# Side-chain substitutions in a nanobody against a Protein NO VEIN domain

The target was Protein NO VEIN C-terminal domain-containing protein, from Pinguiochrysidaceae.

Target sequence: MGLGSGLDPRDKWKLGRWGEALVYEVLLARAAPGAKVRWMNAIEETRAPYDLLVETPEGNGRWRTTFIEVKTTAHPDKNVFEVSPAEYEFFQTGFQGGGSGNFHLYRVYANLAGAAGGVPRPRIVVVTDVARALELKAVKLCLAVMR

Starting nanobody, numbered sequentially rather than by an antibody scheme: QVQLQESGGGLVAAGGSLRLSCAASGNVYIILTMGWYRQAPGKERELVASISLIGNTKYADSVKGRFTISRDNAKNTVYLAMASLKPEDTAVYYCAAGAPNSGWVRAGTERKFDYWGQGTQVTVSS

All structures and binding effects described here were computed and would need experiments to confirm them.

## 1. Thr33Leu/Ser102Phe/Gly103Asp

This variant ranked far worse than the starting design, which remained the template. In that design, Thr33 of CDR1 grazed target Glu25. In CDR3, Ser102 rested against target Ile43, and Gly103 lay lightly against target Val37 and Arg38. The variant could not be placed reliably on the target. Each substitution added bulk, so crowding was a plausible cause.

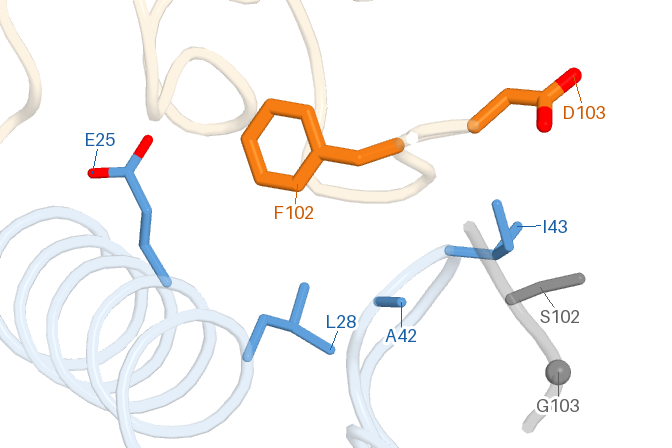
Ser102Phe and Gly103Asp, overlaid on the template's pose near target Glu25, Leu28, Ala42 and Ile43, with old side chains gray, new ones orange and target residues blue. Here and below, any dashes link polar atoms that lie close in one sampled model; only those that persist from model to model count as bonds in the text.

## 2. Leu32Asp/Leu53Trp

The pair was predicted to impair binding and was dropped. Leu32 of CDR1 had packed against target Ala21 and Tyr24, while Leu53 of CDR2 covered Ala21, Leu22 and Glu25 on the same helix. No dependable pose emerged for the variant. Aspartate may have brought unwelcome charge to a largely nonpolar patch, or tryptophan may have been too large.

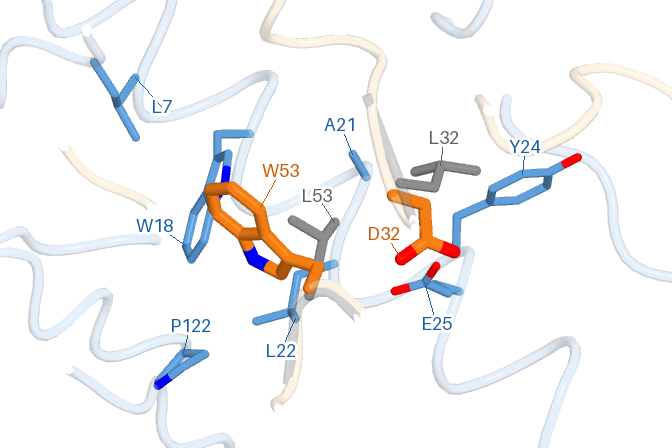
Leu32Asp and Leu53Trp, overlaid on the template's pose near target Ala21, Leu22, Tyr24 and Glu25.

## 3. Gly55Asp/Ala107Val

This variant came out ahead in the prediction and became the template. In CDR3, Ala107 had touched target Ala31 and formed a backbone hydrogen bond with target Ala35. Valine kept both contacts and added packing against target Leu28 and Ala35, a plausible benefit of its larger nonpolar surface. Position 55 in CDR2 made no lasting contact either way. The pose also shifted, and hydrogen bonds from binder Leu53 and Gly108 to target Glu25 and Leu28, respectively, were lost.

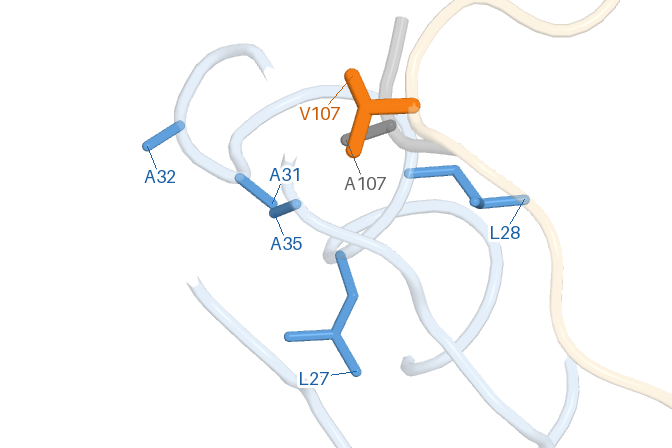
Ala107Val beside target Leu28, Ala31 and Ala35.

## 4. Leu32Gly/Gly103Arg/Arg111Pro

These substitutions ranked much worse and were discarded. Leu32 had lain against target Tyr24 and Glu25, and Arg111 of CDR3 had formed a salt bridge with Glu25. Glycine and proline removed the side chains responsible, while arginine added bulk at position 103, beside target Arg38. Any of these changes might explain why the variant had no reliable pose.

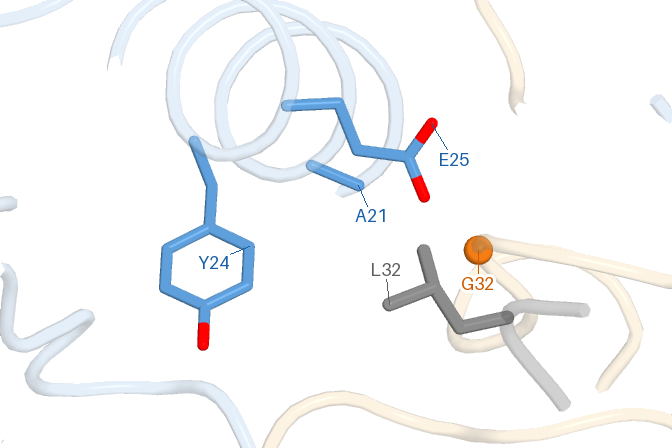
Leu32Gly beside target Ala21, Tyr24 and Glu25.

## 5. Asn101Ser/Arg106Ser

Predicted binding was essentially unchanged, and the template stayed. Both CDR3 positions made only glancing contacts before and after, 101 with target Tyr24 and Ala42, and 106 with target Leu28, Ala35 and Lys36. The longer side chains apparently contributed little.

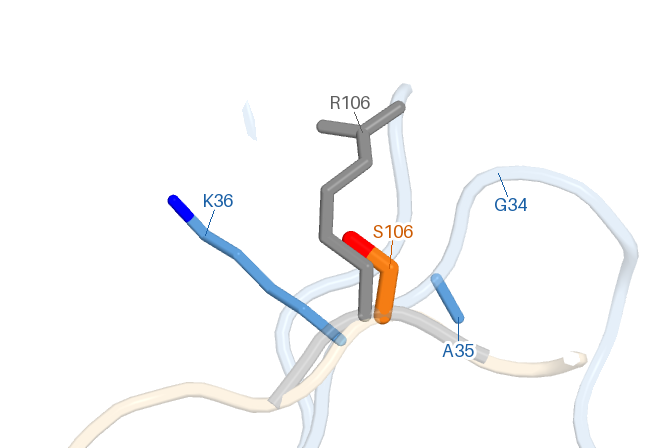
Arg106Ser beside target Gly34, Ala35 and Lys36.

## 6. Ser52Lys/Leu53Tyr

The variant came out behind in the prediction and was set aside. Lys52 in CDR2 only brushed target Glu25, as serine had, and formed no salt bridge. Tyr53 kept leucine's contact with target Trp18 and added Leu22, while the backbone of binder Ser102 gained a hydrogen bond to target Arg38. These added contacts did not explain the decline.

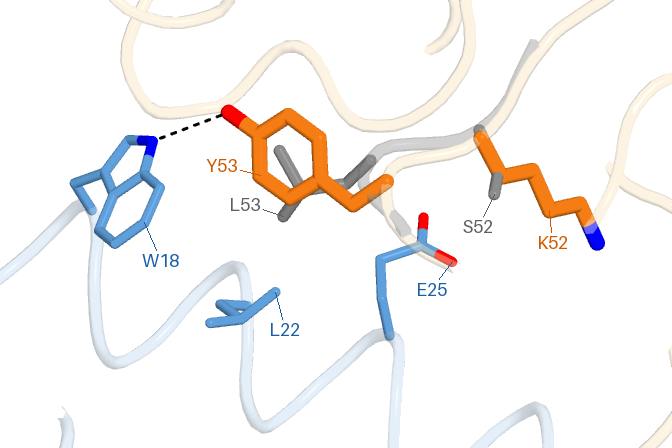
Ser52Lys and Leu53Tyr near target Trp18, Leu22 and Glu25, with the old binder overlaid on the new pose.

## 7. Tyr29Val/Val107Ala

This combination ranked level with the template and was not adopted. In CDR1, Tyr29 had packed against target Trp13 and hydrogen-bonded through its backbone to target Arg17, whereas valine simply packed against Arg17. Ala107 lost valine's packing but kept the backbone bond to target Ala35. The pose shifted and binder Gly108 regained its bond to target Leu28, perhaps compensating.

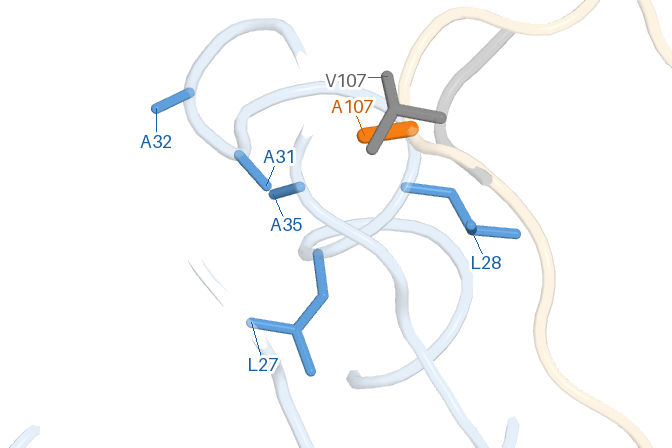
Val107Ala beside target Leu28, Ala31 and Ala35.

## 8. Tyr29Phe/Asp55Glu/Asn56Ile

The prediction showed no appreciable change, so the template was retained. Phe29 reproduced tyrosine's contacts with target Trp13 and Arg17, suggesting that the hydroxyl was dispensable. In CDR2, Glu55 just reached target Val119, and position 56 remained without steady contact.

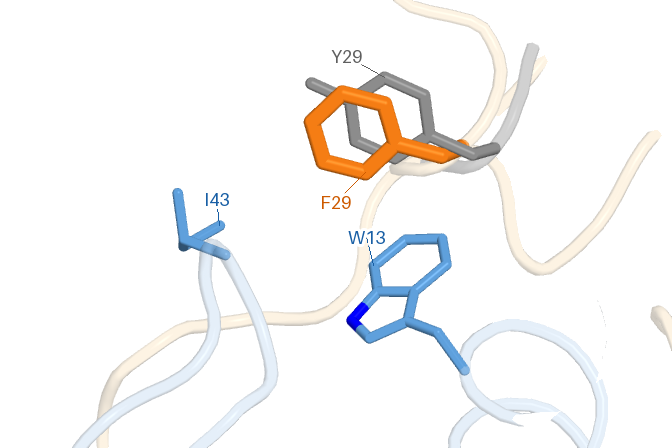
Tyr29Phe with target Trp13 and Ile43.

## 9. Asn56Val/Ala99Leu/Arg106Ser

Together these were predicted to improve binding, and all were carried forward. Neither position 56 nor position 99 in CDR3 engaged the target steadily, before or after. Ser106 retained light contact with target Ala35 and Lys36, and the backbone of binder Ser102 gained a bond to target Arg38. Arg106Ser had appeared in neutral variant 5, and that bond in lower-ranked variant 6, so neither clearly explained the gain. An indirect effect on loop shape was possible.

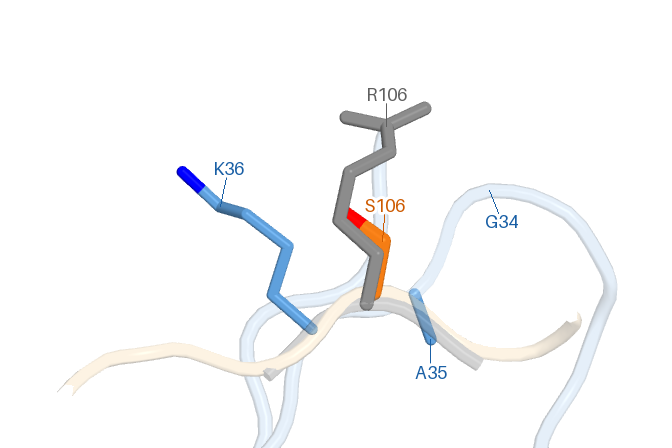
Arg106Ser near target Gly34, Ala35 and Lys36.

## 10. Ile31Trp/Leu32Lys/Val105Ile

This variant fell far behind in the prediction and was rejected. In CDR1, Ile31 had grazed target Met1 and Leu3, whereas tryptophan packed against target Ala21. Lys32 lost leucine's contact with target Tyr24. In CDR3, Ile105 preserved valine's packing on target Leu28 and its backbone bond to target Val37, which made the CDR1 changes the likelier cause.

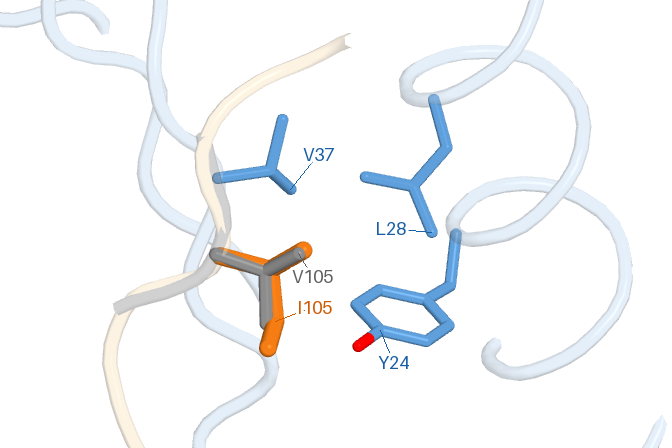
Val105Ile beside target Tyr24, Leu28 and Val37.

## 11. Ser52Pro/Ser102Ala/Val107Leu

The variant ranked worse, leaving the template in place. Pro52 lost serine's slight contact with target Glu25, and Ala102 packed against target Ile43 instead of bonding to Arg38. Leu107 kept the backbone bond to target Ala35 but lost valine's packing there and on Ala31. Binder Ile54 also left target Glu25 and Val26, and binder Asn73 left target Leu3. Proline may have distorted CDR2.

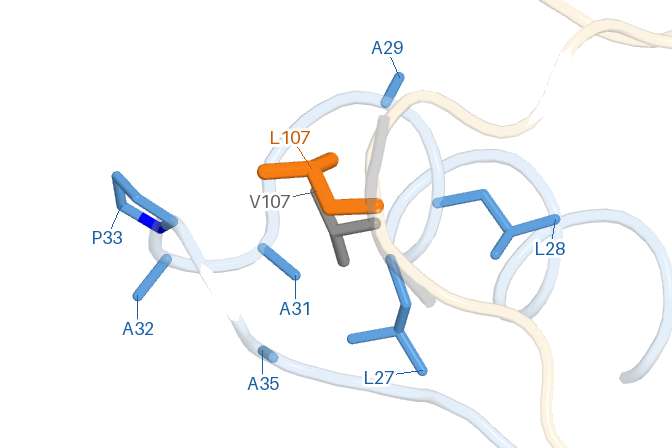
Val107Leu beside target Leu28, Ala31 and Ala35.

## 12. Ile31Tyr/Ser106Glu

Predicted binding was impaired, and neither substitution was kept. Tyr31 lost isoleucine's light contact with target Met1 and Leu3. Glu106, much like serine, only skimmed the target at Gly34, Ala35 and Lys36, and the nearby opposite charge yielded no salt bridge. These small changes left the cause uncertain.

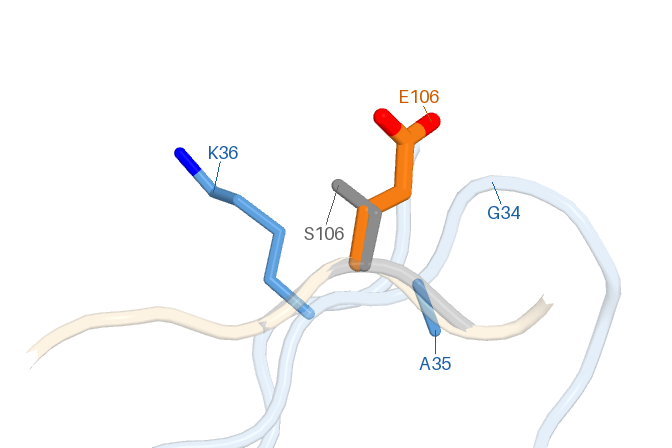
Ser106Glu beside target Gly34, Ala35 and Lys36.

## 13. Ile31Ala/Ser106Glu/Arg111Gly

This set came out behind the template in the prediction and was dropped. Ala31 made no steady contact, Glu106 remained peripheral, and Gly111 abolished the salt bridge to target Glu25. The pose shifted, bringing binder Leu53 onto target Trp18 and binder Val107 onto target Leu28. However, binder Leu53 and Ile54 both lost packing on target Glu25, and Ile54 also left target Val26. Arg111 may have helped hold the nanobody against this helix.

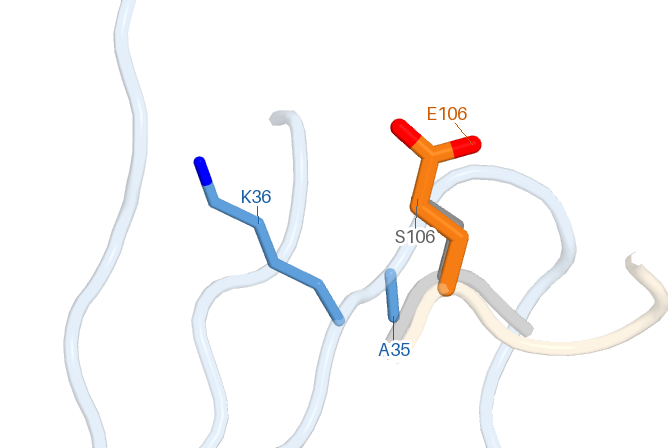
Ser106Glu beside target Ala35 and Lys36.

## 14. Ser102Gly/Thr109Ala

These CDR3 substitutions ranked better and gave the new template. Gly102 kept the backbone bond to target Arg38, which required no side chain, and position 109 had no steady contact either way. Elsewhere, binder Tyr29 exchanged target Arg17 for Met1, binder Leu32 gained target Trp39, and framework Arg71 bonded to the backbone of target Gly2. Smaller side chains may have let the loop settle differently, although neither substitution was tested alone.

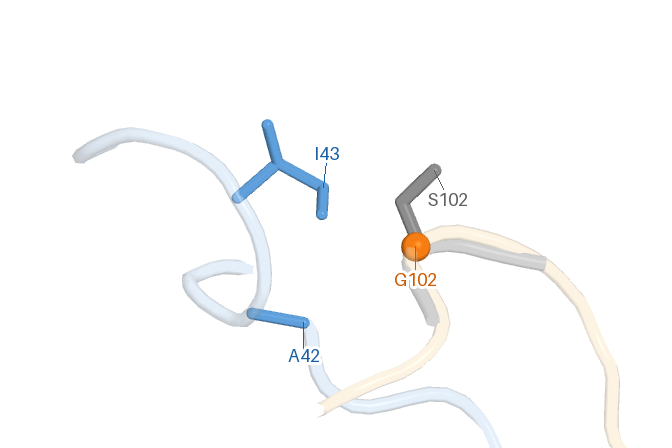
Ser102Gly near target Ala42 and Ile43.

## 15. Tyr29Ser/Leu53Tyr

This pair was predicted to impair binding and was not retained. Ser29 lost tyrosine's packing on target Met1 and Trp13 and merely grazed Arg17, against which binder Ile30 now packed. Tyr53 kept target Ala21 and Glu25 but traded Gly2 and Leu22 for Trp18. Framework Arg71 and Asn73 lost contacts with target Gly2, Gly4 and Ser5, suggesting a looser hold on the target's N-terminus.

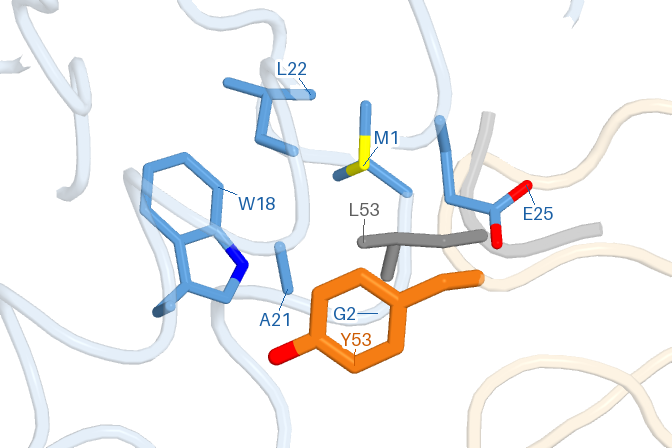
Leu53Tyr among target Gly2, Trp18, Ala21, Leu22 and Glu25.

## The resulting design

Variant 14 was the best overall. It carried Gly55Asp/Asn56Val/Ala99Leu/Ser102Gly/Arg106Ser/Ala107Val/Thr109Ala and ranked far better than the starting design, with a confidently predicted interface.

Final sequence: QVQLQESGGGLVAAGGSLRLSCAASGNVYIILTMGWYRQAPGKERELVASISLIDVTKYADSVKGRFTISRDNAKNTVYLAMASLKPEDTAVYYCAAGLPNGGWVSVGAERKFDYWGQGTQVTVSS

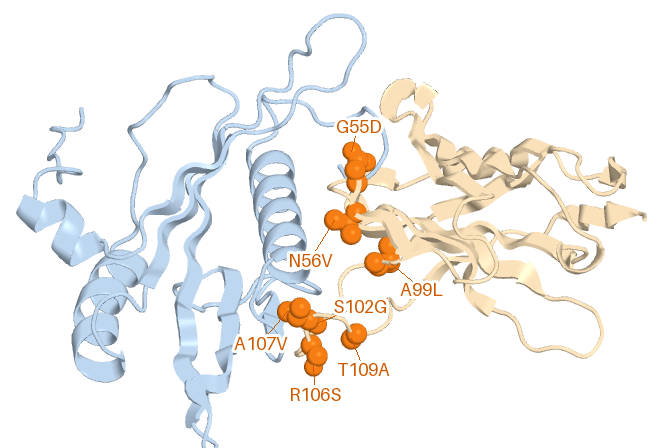
The final complex, with the target pale blue, the binder pale orange and side chains that differ from the start as orange spheres.

## What the predictions favored

On the target helix spanning Ala21 to Leu28, the predictions favored medium-sized aliphatic side chains at binder Leu32, Leu53, Ile54 and Val105, with Arg111 supplying a positive partner for target Glu25.

Along the target's Ala35 to Trp39 segment, they favored backbone hydrogen bonds from binder Gly102, Val105 and Val107, with small side chains at 102, 103 and 107. Binder Pro100 packed against target Trp39 and Ala42, and the broad ring of binder Trp104 covered target Lys36, Val37, Arg38, Leu53 and Glu55, though neither was varied. Binder Tyr29 and Met34, with framework Arg71, Asn73 and Asn76, held the target's N-terminal region. Position 29 tolerated phenylalanine or valine in earlier templates.

The predictions argued against charge or glycine at binder position 32, aromatic rings at 53, charged replacements for Gly103, glutamate at 106, and replacing Ile31, Ser52 or Arg111. Because every variant combined substitutions, these were recurring patterns rather than isolated effects.